How can a helical binder hold a surface where oily and polar groups lie side by side? On this target, antibiotic biosynthesis monooxygenase, nonpolar side chains sit close to acids, amides and loop backbone, and any polar group that binding strips of water needs a new partner.

Target sequence: MVIVAGHITVNPQQRDSYLAGCVSIVEQARQTDGCLDFAITADLLDSDRVNIFERWESQTAVESFRNSGPSEDQSSAILSASVTEYDIASTRPLTDDGTA

Starting design, a 79-residue minibinder: GYAFNHWIAAQVEKELKKYGEGLSREQRQRAFREAFRRVRAFERELRRRAAGLSPREFRRAIRREARRIVREVLREIRA

Predicted complex (target, then binder):
Amino acid sequence: MVIVAGHITVNPQQRDSYLAGCVSIVEQARQTDGCLDFAITADLLDSDRVNIFERWESQTAVESFRNSGPSEDQSSAILSASVTEYDIASTRPLTDDGTA
Amino acid sequence: GYAFNHWIAAQVEKELKKYGEGLSREQRQRAFREAFRRVRAFERELRRRAAGLSPREFRRAIRREARRIVREVLREIRA
């Protein structure tokens, strides 16, 4: 299981437009096989900050989407990035009151 | 694709961390924007021309080019 998480910074005046351009990307990611979670969200406090959280079944799944996913040009708004890929050895759900 | 641009941005930031000591905040942001633009252009060109590269070979080419471009942009800023 792979988590991709962190943030980017954008010009605060362009953040709403940047996020609007991400809607179709988030929709496509959530429909992709092996995508367990995918979120791009405005930060609650910092107006230049956009938070990123992705969870994938495998490294192959994240790379398949990354290489063949939608091509978008709003990337020119990005002023900096701090995004990390985490290889997860184990998990323990905090809210598991039952089993699937 | 979009998610690959975040990966490209991370490679540029890694090289800037390594070679960008002594830059002002404005200079570092300028270096990031220019280097990121150039590496994205290289990635698009490589996808068009590089029939037969494995995903690992493709990423290796991008990492190498990101290093070269970041060092070039830093020389331009420091000139």

All structures here are computed, and every change in binding is a model's prediction rather than a measurement. Each mutant is compared with the baseline, the best design so far.

## Mutant 1: N5L

Q: Binder N5, in helix 1, hydrogen-bonds to target S75. Is leucine here a gain or a loss?

A: Seemingly neither; a predicted wash, so N5 stays. Leucine rests against target S75 and I78, perhaps offsetting the lost hydrogen bond and a lost salt bridge between binder R40 and target D73.

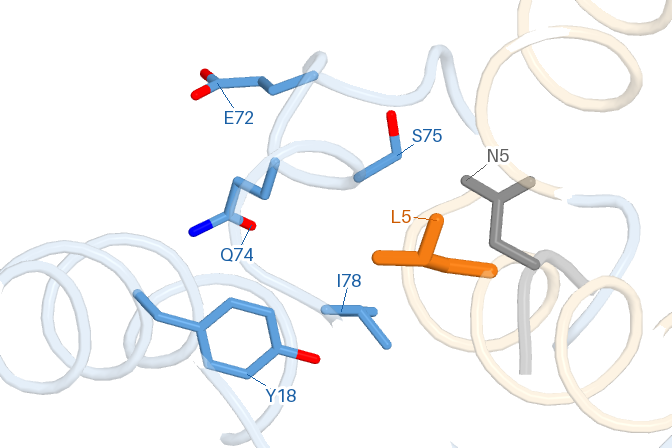
N5L near target S75 and I78, with the old side chain gray, the new one orange and target residues blue. The close-ups each come from a single predicted structure, whose polar contacts are dashed; some don't hold up in repeat predictions, and the text doesn't count them.

## Mutant 2: F36V

Q: Binder F36, in helix 2, lies against target S75 and I78. Does valine strengthen or weaken the complex?

A: It weakens the predicted complex greatly, and F36 stays. The model cannot place this mutant reliably, but valine is probably too short to fill the ring's space.

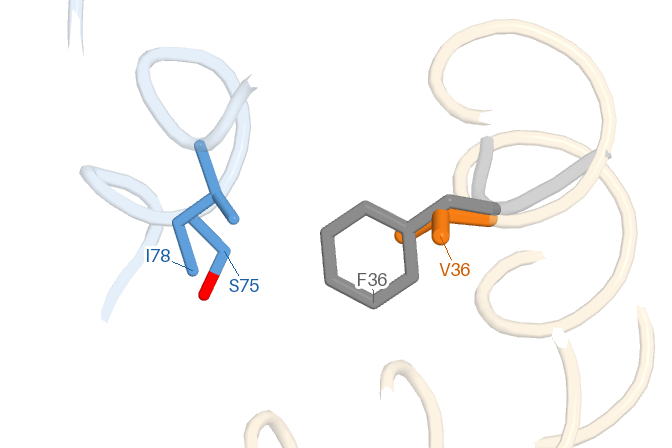
F36V, laid onto the earlier design's pose, beside target S75 and I78.

## Mutant 3: F36R

Q: Is there any binding penalty if arginine takes that ring's place against target S75 and I78?

A: Yes, a predicted penalty, so F36 remains. The pose is again uncertain. Arginine has length, but its charge presumably suits an isoleucine neighbor poorly.

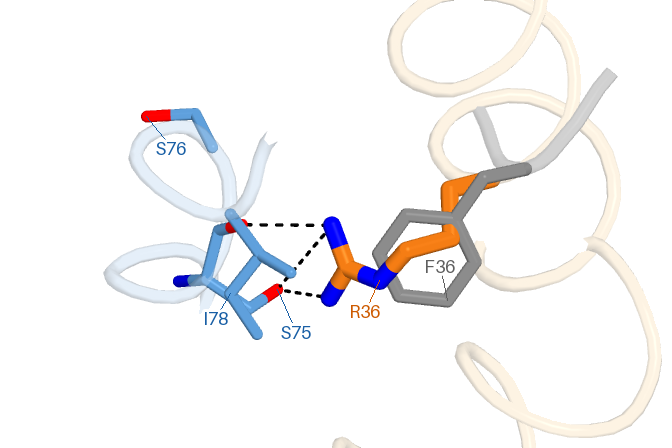
F36R near target S75, S76 and I78.

## Mutant 4: L23V and P55R

Q: Binder loop residue L23 has no lasting target contact, and P55, in helix 3, grazes target N67. Do L23V and P55R together impair binding?

A: Yes, predicted binding is impaired, and both are dropped. V23 stays clear of the target. R55 forms a salt bridge with target E63, but binder W7 loses its packing on target R66. Neither replacement can be blamed individually.

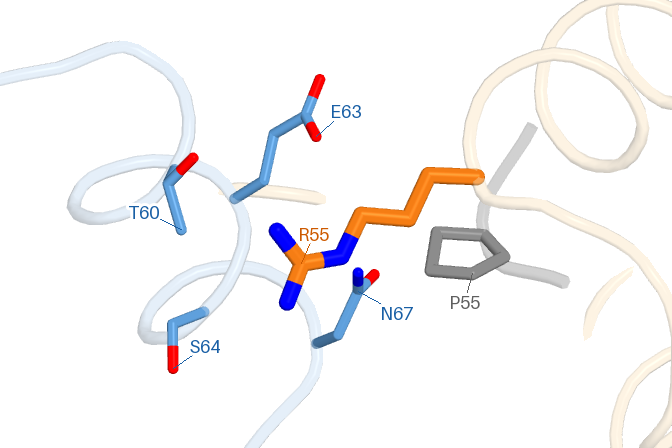
P55R near target E63 and N67.

## Mutant 5: G1N and Y2Q

Q: Binder G1 brushes target R66 and loop residues G69 to S71. Binder Y2 hydrogen-bonds to target Y18 and packs among Y18, C22, I25, I40 and Q74. Are G1N and Y2Q together a gain or a loss?

A: A large predicted gain, and the pair enters the baseline. N1 meets target I25 and R66, hydrogen-bonds to the backbone of F65 and S68, and pairs backbone to backbone with P70. Q2 retains only target Y18, hydrogen bond included, while binder N5 loses its bond to target S75. The new backbone bonds may anchor the binder's tip, though this mutant cannot divide the credit.

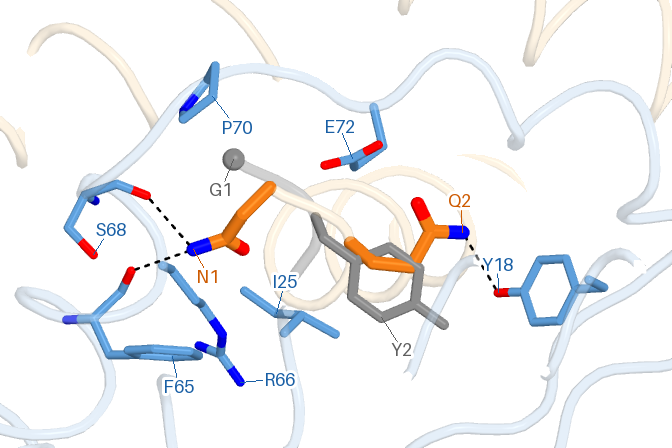
G1N and Y2Q near target Y18, I25, F65, S68 and P70.

## Mutant 6: E43P

Q: Binder E43, in helix 2, only skims target S71. Does proline strengthen or weaken the complex?

A: It does neither in the model, so E43 stays. Proline makes no lasting target contact, and binder N5 regains its bond to target S75. The position seems peripheral.

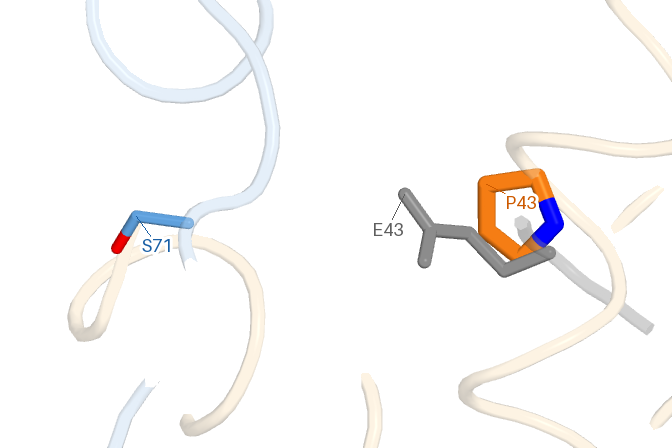
E43P near target S71.

## Mutant 7: A3I

Q: Binder A3, in helix 1, sits against target F65. Any binding penalty from isoleucine?

A: Yes, one is predicted, and A3 stays. Isoleucine touches more of the target, reaching F38 and R66 as well as F65. Its branched bulk may crowd a space that fits a methyl group.

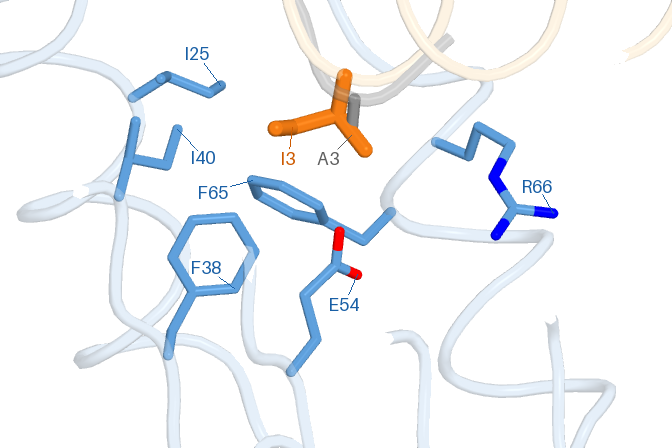
A3I among target F38, F65 and R66.

## Mutant 8: R59D

Q: Binder R59, in helix 3, forms a salt bridge with target E63. Does aspartate impair binding?

A: No, it improves predicted binding and joins the baseline. D59 puts a like charge near target E63, but hydrogen-bonds to target N67. Binder F4 and P55 also settle against that asparagine, and binder R47 bonds to it. This cluster plausibly outweighs the salt bridge.

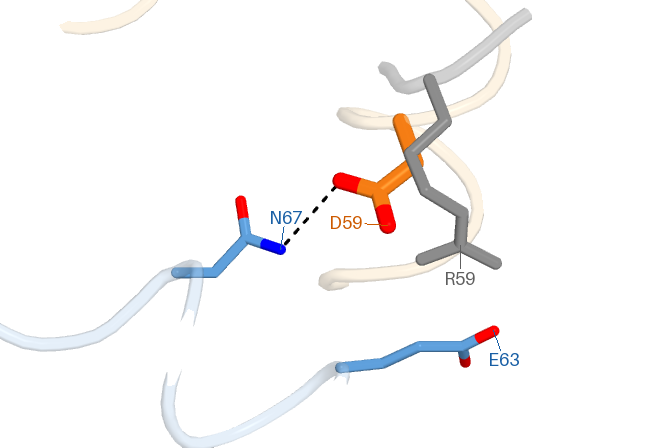
R59D beside target E63 and N67.

## Mutant 9: N5L on the updated baseline

Q: Binder N5 now just brushes target E72 and I78. Is leucine a gain or a loss in this setting?

A: Again a predicted wash, and N5 stays. Leucine lies against target Q74 and S75. Binder Q2 gains a hydrogen bond to target Q74 while binder R47 loses its bond to target N67, changes that may cancel.

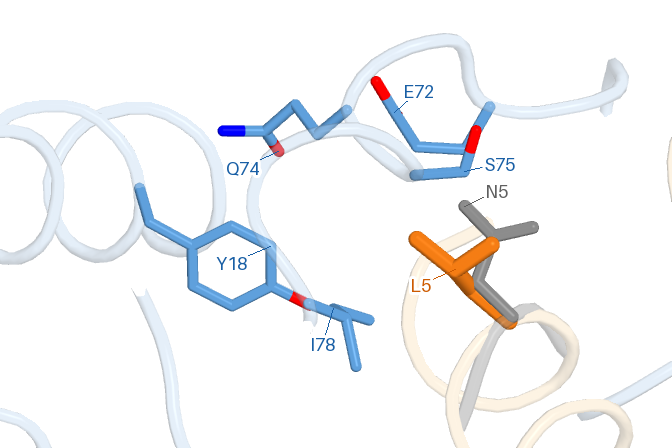
N5L near target E72, Q74, S75 and I78.

## Mutant 10: R40K

Q: Binder R40, in helix 2, hydrogen-bonds to the backbone of target E72. Does lysine strengthen or weaken the complex?

A: Neither, by prediction, so R40 stays. K40 and binder N5 both come to rest on target S75, and binder R47 loses its bond to target N67. Either long, basic side chain apparently serves here.

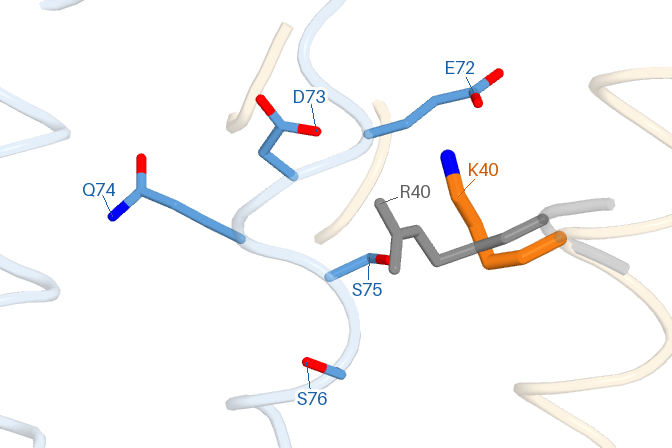
R40K near target E72, D73 and S75.

## Mutant 11: A9E

Q: Binder A9, in helix 1, lightly touches target I78 and A81. Any binding penalty from glutamate?

A: Yes, a large predicted penalty, and A9 stays. No dependable pose emerges, but a bigger, charged group would probably be poorly solvated between these nonpolar neighbors.

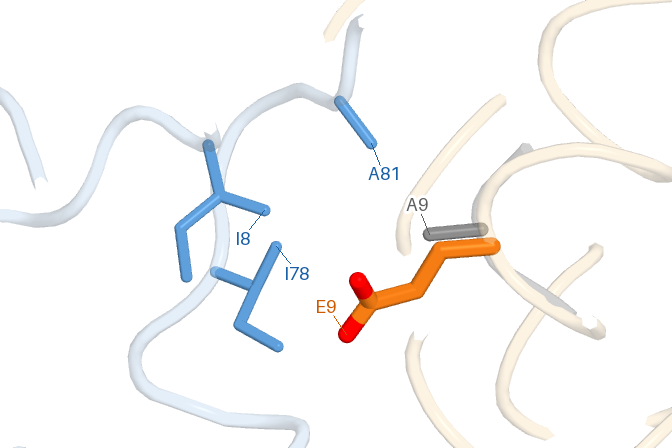
A9E near target I8, I78 and A81.

## Mutant 12: H6I

Q: Binder H6, in helix 1, packs against target I8 and I52 and hydrogen-bonds to target Y18. Does isoleucine impair binding?

A: No, predicted binding improves, and I6 enters the baseline. It makes only glancing contact with target I8, Y18, I40, I52, I78 and V83. This largely oily pocket may prefer a hydrocarbon to a polar ring, even at the cost of a hydrogen bond.

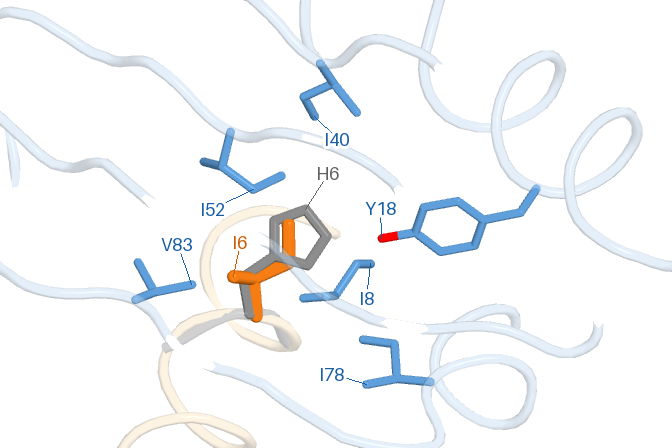
H6I among target I8, Y18, I40, I52, I78 and V83.

## Mutant 13: N5M and I6F

Q: Binder N5 now rests on target S75, and I6 sits loosely in its pocket. Are N5M and I6F together a gain or a loss?

A: Seemingly a loss, says the model, and neither is kept. M5 reaches target E72, Q74 and S75, and F6 presses on target I8, I40 and I52. Binder R33 and R40 gain contacts, but binder P55 leaves target N67. The ring may overfill the pocket, though methionine could also be responsible.

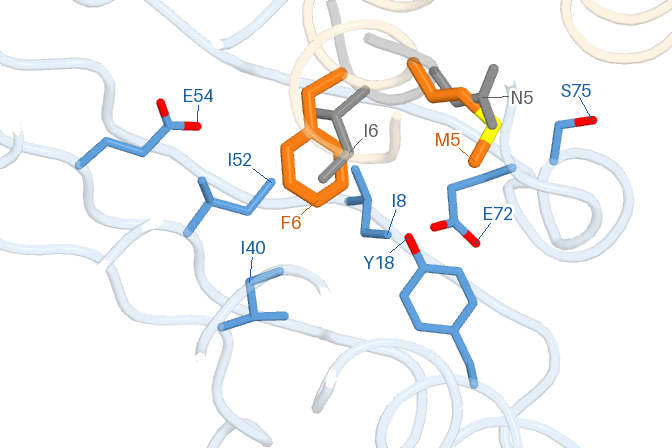
N5M and I6F near target I8, I40, I52, E72 and S75.

## Mutant 14: N1G

Q: Binder N1 touches target I25 and hydrogen-bonds to the backbone of target F65 and S68. Does restoring glycine strengthen or weaken the complex?

A: It weakens the modelled complex, so N1 stays. Glycine offers just a backbone bond to target P70, and new packing by binder I6 and E13 does not compensate. This isolates a contribution from asparagine, probably through its amide.

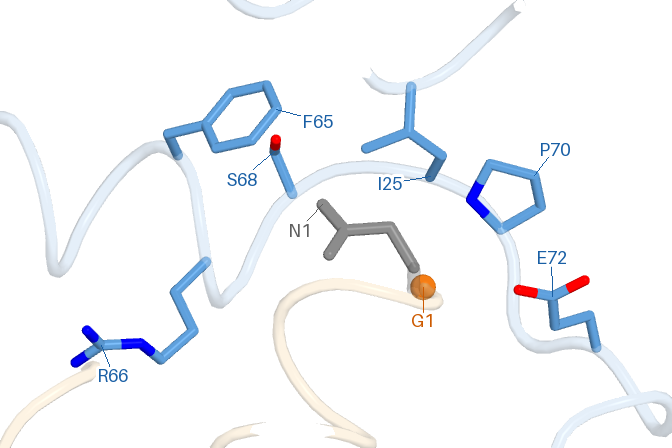
N1G near target I25, F65, S68 and P70.

## Mutant 15: F36I

Q: Binder F36 still covers target S75 and I78. Any binding penalty from isoleucine?

A: Yes, a predicted penalty, and F36 stays. I36 keeps target S75 but misses target I78, which binder A9 now packs against. Together with valine and arginine, this suggests that the position needs both reach and a nonpolar face.

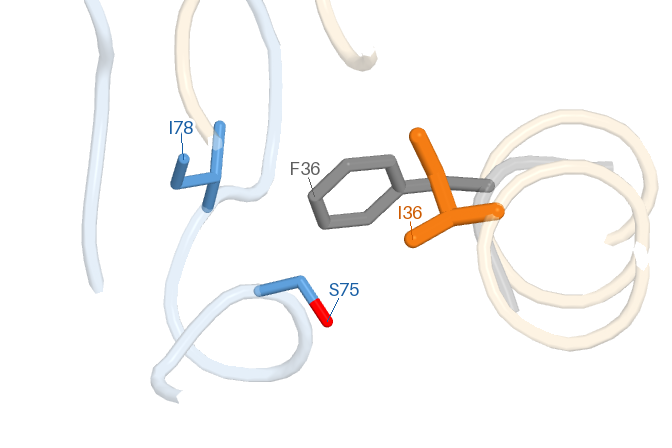
F36I beside target S75 and I78.

## Mutant 16: A9S

Q: Binder A9 makes only light contact with target I78 and A81. Does serine impair binding?

A: Yes, predicted binding is severely impaired, and A9 stays. Serine grazes the same residues plus target I8, so contacts alone do not explain the drop. As with glutamate, polarity in a nonpolar spot is a plausible cause.

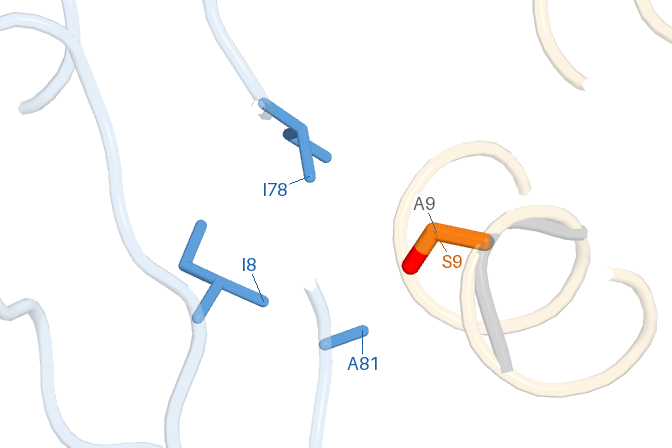
A9S near target I8, I78 and A81.

## What this target wants

The best design carries G1N, Y2Q, H6I and R59D. It is predicted to bind far better than the start, with a confidently modelled interface.

Final sequence: NQAFNIWIAAQVEKELKKYGEGLSREQRQRAFREAFRRVRAFERELRRRAAGLSPREFDRAIRREARRIVREVLREIRA

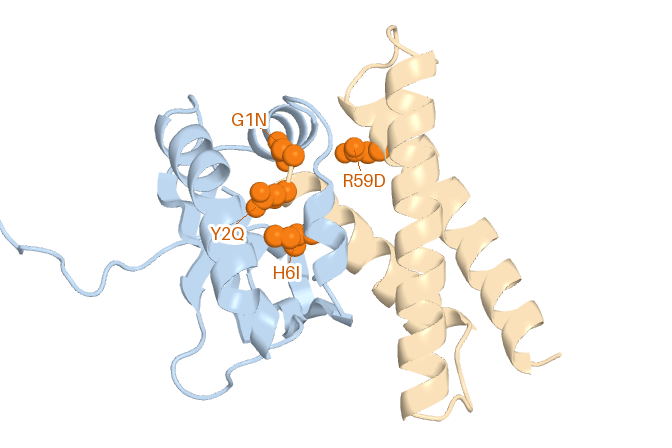
The final complex, with the target pale blue, the binder pale orange and side chains that differ from the start as orange spheres.

The predictions favor an amide at binder position 1, bonding to the backbone of target F65 and S68. Binder Q2 ends up against target G21 and C22, though its replacement is never tested alone. The nonpolar contacts favor carefully matched sizes: alanine at binder positions 3 and 9, isoleucine at 6, and phenylalanine at 36 over target S75 and I78. Binder F4 and W7 on target R66, F32 on target I78 to S80, and E13 on target A81 also carry the interface, but are untested.

At the polar edge, the predictions favor binder D59, which joins R47 and P55 around target N67 while binder R56 pairs with target E63. Binder positions 5, 40 and 43 tolerate the single replacements tried. The model argues against polarity at binder position 9, extra bulk at 3, and smaller or charged side chains at 36. It also cautions against assuming that more packing or another salt bridge means a better design.